Picture the surface that this binder covers: a mostly greasy helix face, the edge of a neighbouring strand, a loop beside it, and an acidic residue on another helix. The surface belongs to glycerol-3-phosphate cytidylyltransferase from Pseudomonas, and the binder is a nanobody, which reaches its target mainly through three loops, CDR1, CDR2 and CDR3. The structures here are computer models, and each effect on binding is a prediction scored from those models, not a measurement.

Target sequence: MSGKCVKQKNIMVLCRHVGVLLNYSGLLNEVGYFHVILCSNMKEVLSTVDKTKKIDCFIVDGFRIDSTDKQYIRRLNRRCLIKNFMLIGDLAFGDQPRLFTWAKTHCIPLLGISKQPVSASDLKRYLEIL

Starting binder, the first parent: QVQLVESGGGLVQAGGSLRLSCAASGRTSSIRLMGWFRQAPGKEREFVAAIEASSGSTYYADSVKGRFTISRDNAKNTVYLQMNSLKPEDTAVYYCAALAPISLYNRNYFKIYWGQGTQVTVSS

Predicted structure:
Amino acid sequence: MSGKCVKQKNIMVLCRHVGVLLNYSGLLNEVGYFHVILCSNMKEVLSTVDKTKKIDCFIVDGFRIDSTDKQYIRRLNRRCLIKNFMLIGDLAFGDQPRLFTWAKTHCIPLLGISKQPVSASDLKRYLEIL
Amino acid sequence: QVQLVESGGGLVQAGGSLRLSCAASGRTSSIRLMGWFRQAPGKEREFVAAIEASSGSTYYADSVKGRFTISRDNAKNTVYLQMNSLKPEDTAVYYCAALAPISLYNRNYFKIYWGQGTQVTVSS
């Protein structure tokens, strides 16, 4: 590790596009997160949460509001200590209040909702509360 | 733990071709992905292409699809970027990247390793 401050938080990322997943790794490293778990599909996510005690932030890229993603998030929240969720997708403006309401109703710790592309400064801002 | 050395950069006229190579050494058996990023002066680093170590599946940025081809020798820890139909907009320092676990005993945590970069300049 360089002399720069290394953050000890565990970040998991789900993204189906491997190039974007690689970009997430680089961006997270740039802002000081090196304990990064990268998943390209839900099978890998489920395998990971069975083996992991704590995830400080789970970034879900390509989130779709009318899919099984909400169902999987509820299942994951029950199985593993995930302290925060960050949802990234092409979501209509009106969908955001519905997602926050849904998260509150199901006790899902939703940190935020964002769109692609995500920059290093965006990630720094989103993750600074960790 | 992983060292990356790029080669093949240079000056080329628009419409021309270049082939970049990246040789990985050190703890190479755990590399999950290898790929290329680029950074033009005053711009943020951007993804170009990647190849999965185990499956050989390839991925490209929209700006280079159809012009660039990433490949890997099955027996080697070397990746290649064939860049055809080059444009002045492709001018950048090209960085090889490898995604590998931080630790041998916990392979769930990954770090990106960078090469030193190779300059590609496309003149009009």

Residues are counted straight along each chain, not by an antibody numbering scheme. On the target, V18, G19, L22, S25 and N29 lie on the main helix, N10, V36, I37 and L38 on strands, F34 and H35 in a loop, and E44 on the other helix. Each step edits the parent, the best design so far, and an edit is kept only if the prediction improves.

Label the L33W + A50G variant, with one edit in CDR1 and one in CDR2, as gain, loss, or neutral with respect to binding.

Prediction: Loss. The parent stays. In it, L33 rests against the target's V18, while A50 only grazes L22. The model cannot place either new residue reliably. Tryptophan is much bulkier than leucine and may not fit beside V18, but the two edits came together, so neither can be blamed alone.

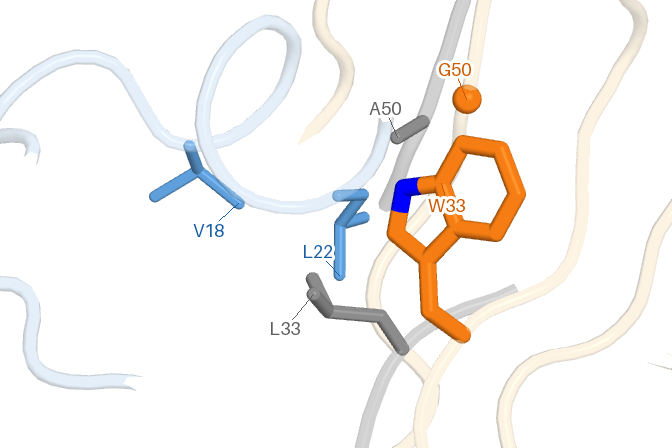
Close-up of L33W + A50G near target residues V18 and L22, with the old side chains in gray, the new ones in orange and the target in blue. These views use one predicted model apiece and draw its polar contacts as dashes; only those that persist from model to model count as bonds in the text.

Would you be able to tell me whether N108S + Y109K + F110W, three neighbouring edits in CDR3, damages the interface between this binder and the target?

Prediction: Yes, binding likely suffers. The parent is unchanged. Its Y109 hydrogen-bonds to the target's N10 and lies against N10, H35 and I37; F110 pairs backbone to backbone with V36; N108 makes only slight contact. None of the replacements is placed with confidence. Lysine has no aromatic ring to offer H35 and I37, which may be part of the trouble, though the trio cannot be separated.

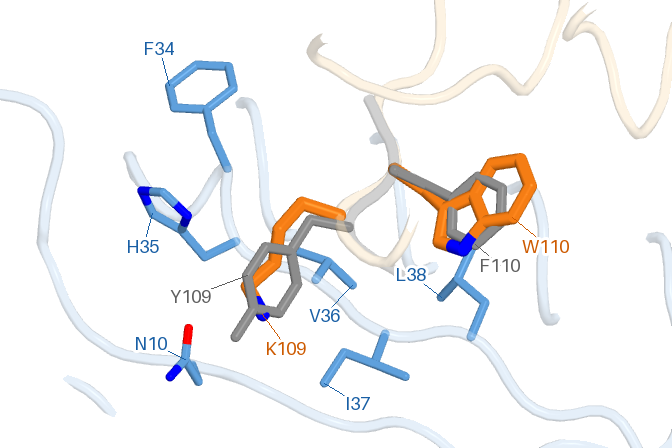
Close-up of Y109K and F110W, with target residues N10, F34, H35, V36, I37 and L38.

Could you please describe how the R32Q variant, a single CDR1 edit, fares against the target compared with the parent?

Prediction: It fares worse. The parent keeps R32, whose side chain forms a salt bridge with the target's E44 and a hydrogen bond to the backbone of L38. The model gives Q32 no dependable position. Glutamine is uncharged, so it cannot replace the salt bridge, a likely reason for the drop.

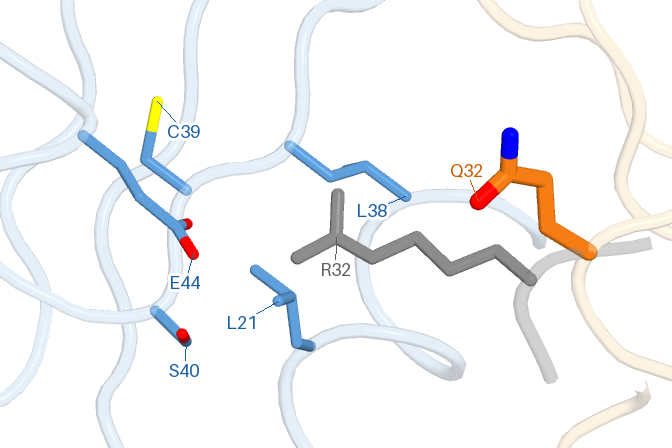
Close-up of R32Q, with target residues L21, L38, C39, S40 and E44.

Label the K111T variant, an edit late in CDR3, as gain, loss, or neutral with respect to binding.

Prediction: Gain. K111T is carried forward into a new parent. The old lysine lay against the target's F34; the threonine instead hydrogen-bonds to N29. A small polar side chain probably suits polar N29 better than a long charged one suits aromatic F34.

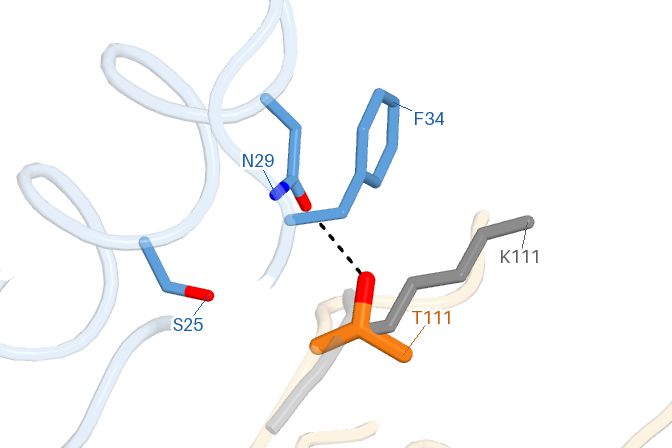
Close-up of K111T, with target residues S25, N29 and F34.

Would you be able to tell me whether L33I + I102L + Y109R, one edit in CDR1 and two in CDR3, damages the interface between this binder and the target?

Prediction: Yes, binding likely suffers. The parent remains. There, L33 touches V18 and L22, I102 covers F34, and Y109 holds N10 while lying along H35 and I37. All three new side chains lack a trustworthy placement. Arginine brings charge but no aromatic ring to the tyrosine's site, which may matter; the other two swaps are milder, yet their shares are unknown.

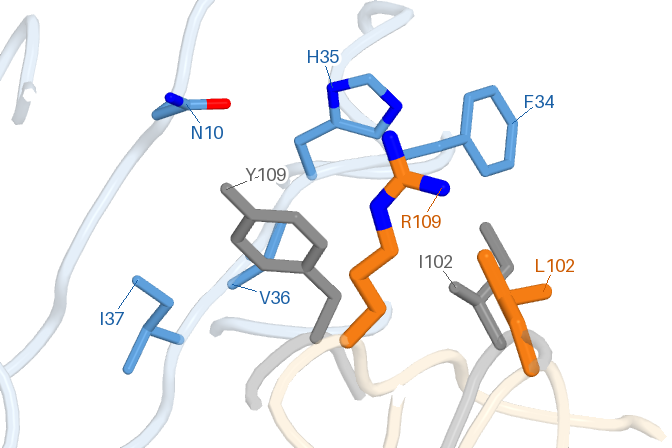
Close-up of I102L and Y109R, the variant laid onto the earlier design's pose, with target residues N10, F34, H35, V36 and I37.

Could you please describe how the Y59I + I112L variant, with edits in CDR2 and CDR3, fares against the target compared with the parent?

Prediction: It fares much worse. The parent stands, with Y59 against the target's V18 and I112 against L22 and S25, the latter also using its backbone to hydrogen-bond N29. Neither new residue is modelled confidently. Isoleucine lacks tyrosine's aromatic ring, a possible cost at V18, but the pair leaves open which edit does the harm.

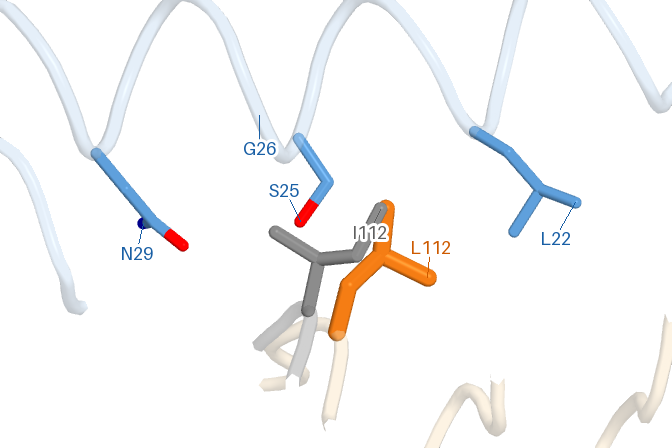
Close-up of I112L, with target residues L22, S25, G26 and N29.

Label the N108H + Y109L + F110Y variant, again three neighbours in CDR3, as gain, loss, or neutral with respect to binding.

Prediction: Loss. The parent keeps its N108, Y109 and F110. Y109 again stands to lose most contact: a hydrogen bond to N10 and packing along N10, H35 and I37. The replacements have no reliable pose. Leucine is greasy but cannot hydrogen-bond through its side chain, so it could not restore the link to N10; the other edits may contribute too.

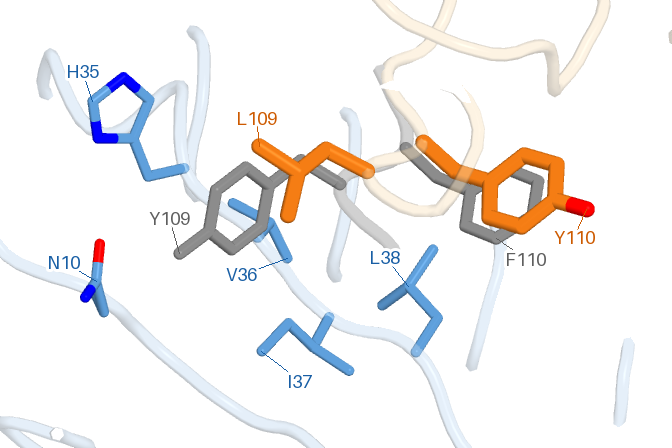
Close-up of Y109L and F110Y, the variant laid onto the earlier design's pose, with target residues N10, H35, V36, I37 and L38.

Would you be able to tell me whether Y109N, now on its own, damages the interface between this binder and the target?

Prediction: Yes, binding likely suffers. The parent holds on to Y109 and its contacts with N10, H35 and I37. This time no other edit shares the blame. Asparagine is polar but small and has no ring, so it probably cannot cover H35 and I37, although the model does not settle where it sits.

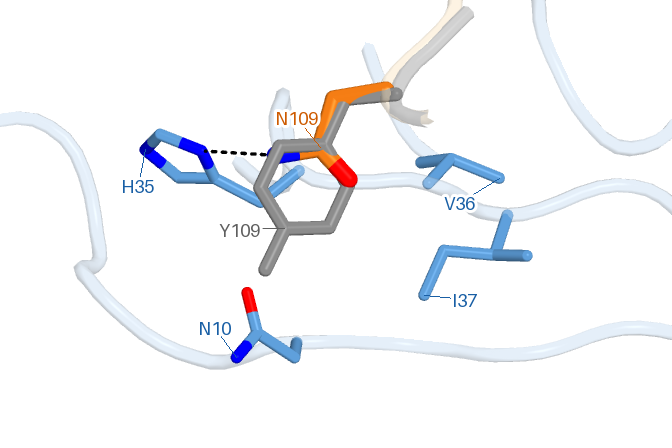
Close-up of Y109N, with target residues N10, H35, V36 and I37.

Could you please describe how the Y109S variant fares against the target compared with the parent?

Prediction: It fares worse. The parent again keeps its tyrosine, bonded to N10 and lying against H35 and I37. Serine retains a hydroxyl but loses the ring, which suggests that the hydroxyl alone is not enough. Its own pose is uncertain.

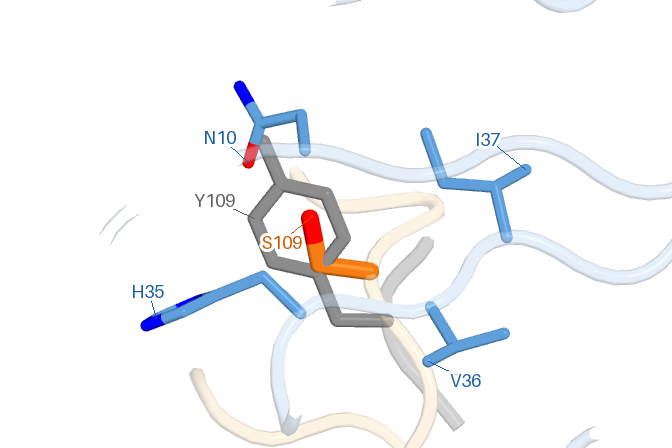
Close-up of Y109S, with target residues N10, H35, V36 and I37.

Label the I102V + N108Y variant, two edits in CDR3, as gain, loss, or neutral with respect to binding.

Prediction: Gain. Both edits join K111T in the new parent. At 102, the smaller valine gives up most of the isoleucine's contact with the target's F34. At 108, an asparagine that only brushed V36, I37 and T52 becomes a tyrosine lying against T48, K51 and T52. The larger aromatic side chain probably accounts for the added contact, but the gain belongs to the pair.

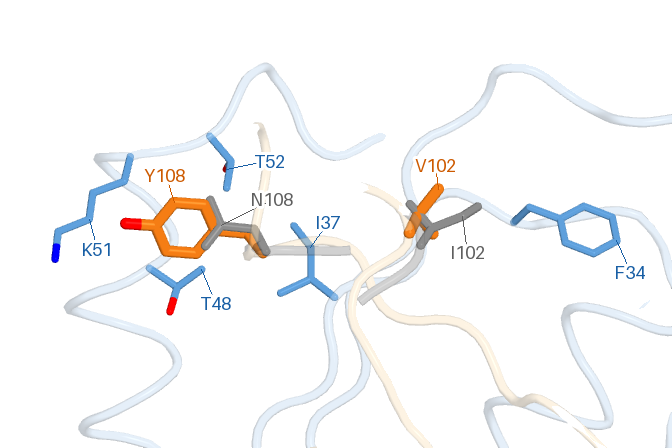
Close-up of I102V and N108Y, with target residues F34, I37, T48, K51 and T52.

Would you be able to tell me whether R32L + Y109Q, one edit in CDR1 and one in CDR3, damages the interface between this binder and the target?

Prediction: Yes, and binding likely suffers badly. The parent retains both originals: R32 with its salt bridge to E44 and its hydrogen bond to the L38 backbone, and Y109 with its hold on N10, H35, V36 and I37. The new residues cannot be placed confidently. Leucine has no charge to pair with E44 and glutamine has no ring, so both sites may be losing something.

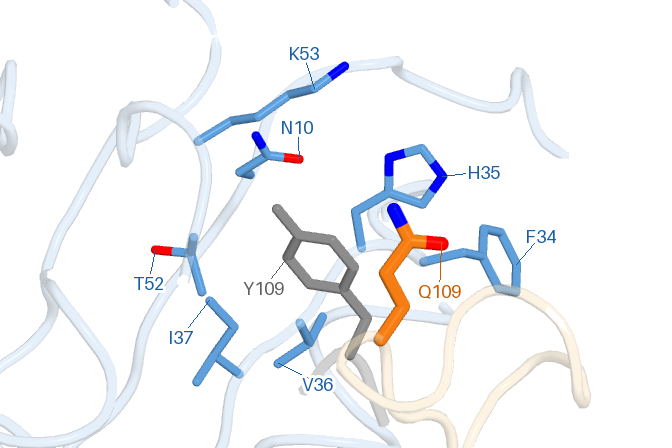
Close-up of Y109Q, the variant laid onto the earlier design's pose, with target residues N10, F34, H35, V36, I37, T52 and K53.

Could you please describe how the L33M variant, a single CDR1 edit, fares against the target compared with the parent?

Prediction: It fares about equally. With no improvement, the parent keeps L33. The leucine touches V18 and L22; the methionine keeps V18 and lets L22 go. Both side chains are flexible and greasy, which may be why the swap costs so little.

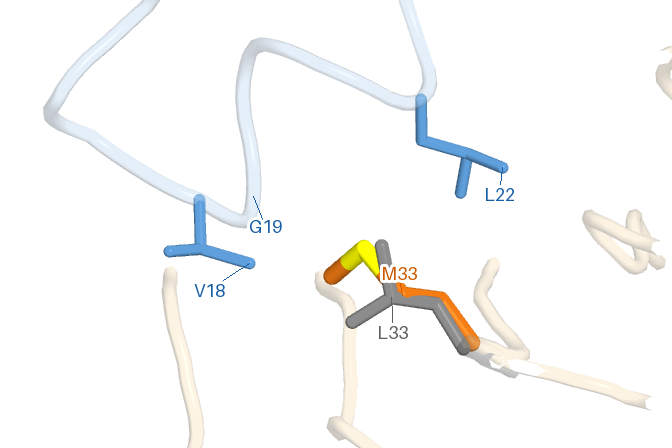
Close-up of L33M, with target residues V18, G19 and L22.

Label the P101Y variant, an edit in CDR3, as gain, loss, or neutral with respect to binding.

Prediction: Loss, and a large one. The parent keeps P101. That proline has no steady contact with the target, and the tyrosine has no confident position, so the contacts do not explain the result.

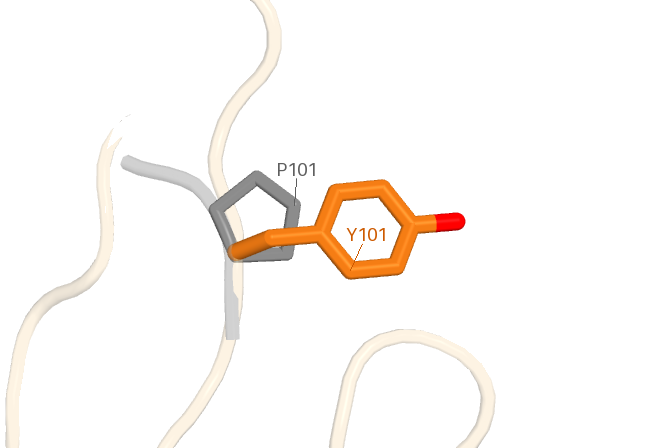
Close-up of P101Y, with no target residue close enough to be drawn.

Would you be able to tell me whether R107P, also in CDR3, damages the interface between this binder and the target?

Prediction: No, binding likely holds. It is no better either, so the parent keeps R107. Neither the arginine nor the proline makes a steady contact with the target, which fits a neutral outcome.

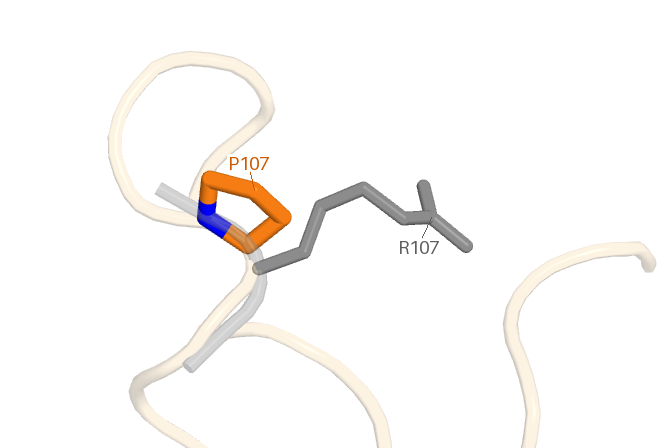
Close-up of R107P, with no target residue close enough to be drawn.

Could you please describe how the G35L + Y109M variant, with edits in CDR1 and CDR3, fares against the target compared with the parent?

Prediction: It fares much worse. The parent is kept, with G35 just meeting L22 and Y109 holding N10, H35, V36 and I37. Neither replacement is placed reliably. Methionine has neither ring nor hydroxyl, a likely handicap at 109; what leucine does at 35 cannot be told from this pair.

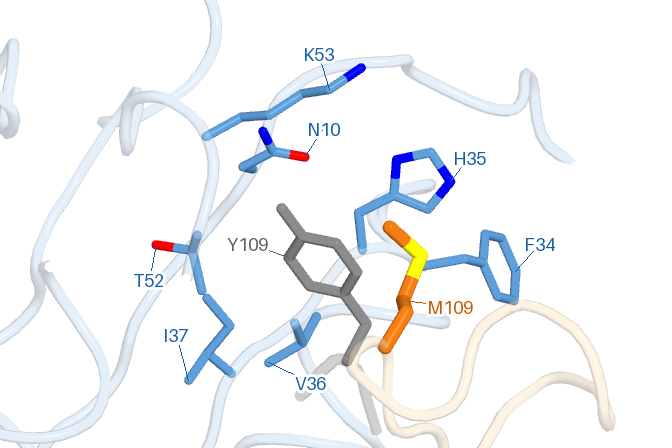
Close-up of Y109M, the variant laid onto the earlier design's pose, with target residues N10, F34, H35, V36, I37, T52 and K53.

Label the L99Q + V102I + Y109N variant, all in CDR3, as gain, loss, or neutral with respect to binding.

Prediction: Loss, again a large one. The parent keeps L99 against L22 and L38, V102 near F34, and Y109 at its usual place. The new poses are unsettled. Polar glutamine probably suits the greasy L22 and L38 less well than leucine does, and Y109N already looked harmful alone. Restoring isoleucine at 102 does not rescue the set.

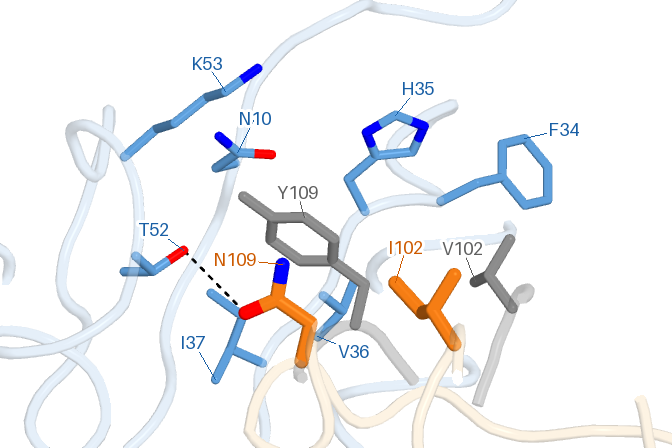
Close-up of V102I and Y109N, with target residues N10, F34, H35, V36, I37, T52 and K53.

Would you be able to tell me whether L33I + Y59N + F110L, one edit in each of the three CDRs, damages the interface between this binder and the target?

Prediction: Yes, and binding likely suffers badly. The parent stays, with L33 on V18 and L22, Y59 on V18, and F110 against L38 as well as paired with the V36 backbone. None of the new residues is modelled with confidence. Asparagine is smaller and more polar than tyrosine, a plausible cost beside V18, but the three effects cannot be untangled.

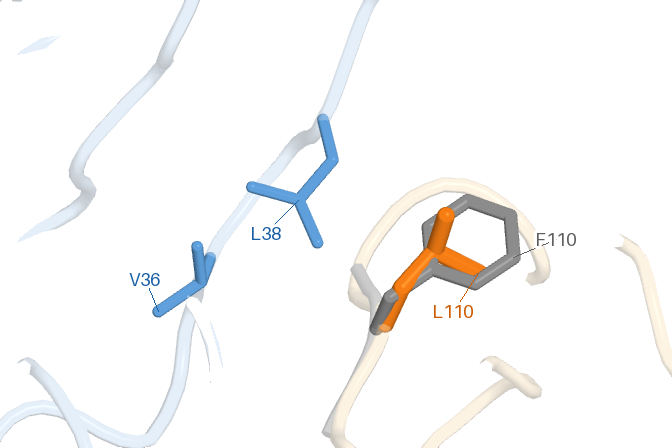
Close-up of F110L, with target residues V36 and L38.

Could you please describe how the G35F + F110L + I112H variant, one edit in CDR1 and two in CDR3, fares against the target compared with the parent?

Prediction: It fares far better, and all three edits are carried forward. F35 now covers V18 and L22, where glycine hardly reached. L110 keeps both the backbone pairing with V36 and the contact with L38. H112 trades the isoleucine's contact with L22 and its backbone hydrogen bonds to S25 and N29 for a hydrogen bond to S25 and packing against S25 and N29. Nearby, the binder's F37, F47 and W114 gain contacts with G19, V18 and L22 respectively. There are costs: R32 loses its bond to the L38 backbone, L33 loses L22, and Y109 no longer packs against N10, though it still bonds to it. The added aromatic surface over the greasy helix may drive the gain, but the edits were not tested apart.

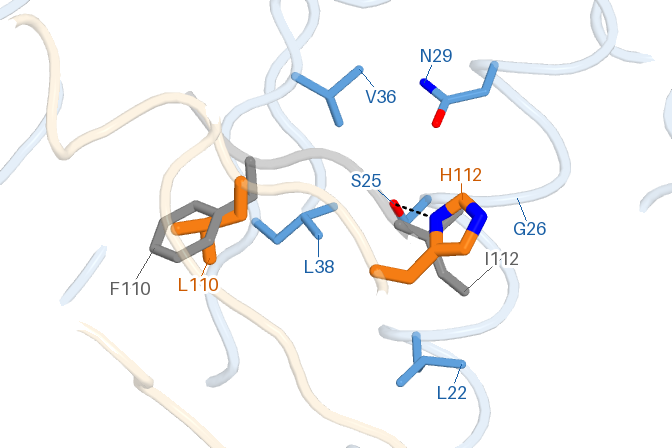
Close-up of F110L and I112H, with target residues L22, S25, G26, N29, V36 and L38.

This last parent is the overall best, predicted to bind far better than the start. It carries G35F, I102V, N108Y, F110L, K111T and I112H.

Best design: QVQLVESGGGLVQAGGSLRLSCAASGRTSSIRLMFWFRQAPGKEREFVAAIEASSGSTYYADSVKGRFTISRDNAKNTVYLQMNSLKPEDTAVYYCAALAPVSLYNRYYLTHYWGQGTQVTVSS

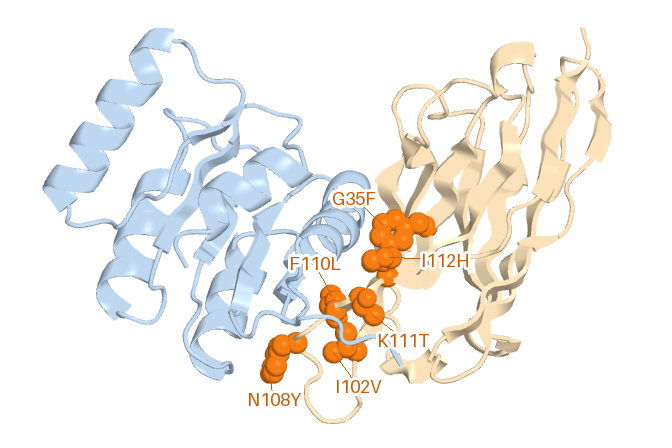
The whole complex, target in pale blue and binder in pale orange, with the side chains that differ from the start shown as orange spheres.

So what does this target want from a binder? Around V18, G19 and L22, the predictions favor greasy and aromatic side chains: L33 (methionine does about as well), F35, Y59 and L99, backed by the framework's F37, F47 and W114. Near E44, they favor a positive charge at 32; losing it hurts with glutamine alone, and leucine fails in company.

Position 109 gives the steadiest lesson. Tyrosine hydrogen-bonds to N10 and covers H35 and I37, and all seven replacements tried there appear in losing designs, with asparagine and serine failing on their own. The predictions therefore favor keeping both ring and hydroxyl. Next to it, Y108 adds contact with T48, K51 and T52, though its benefit was seen only alongside I102V.

At 110, leucine appears in both a losing and a winning set, so its value seems to depend on its partners; the backbone link to V36 is worth preserving. Near S25 and N29, polar side chains look promising: threonine at 111 helped alone, although its contact with N29 is not among the main ones in the best design, and histidine at 112 helped in company. Finally, avoid assuming that a residue without contacts is free to change: R107P is harmless, yet P101Y is predicted to be very costly.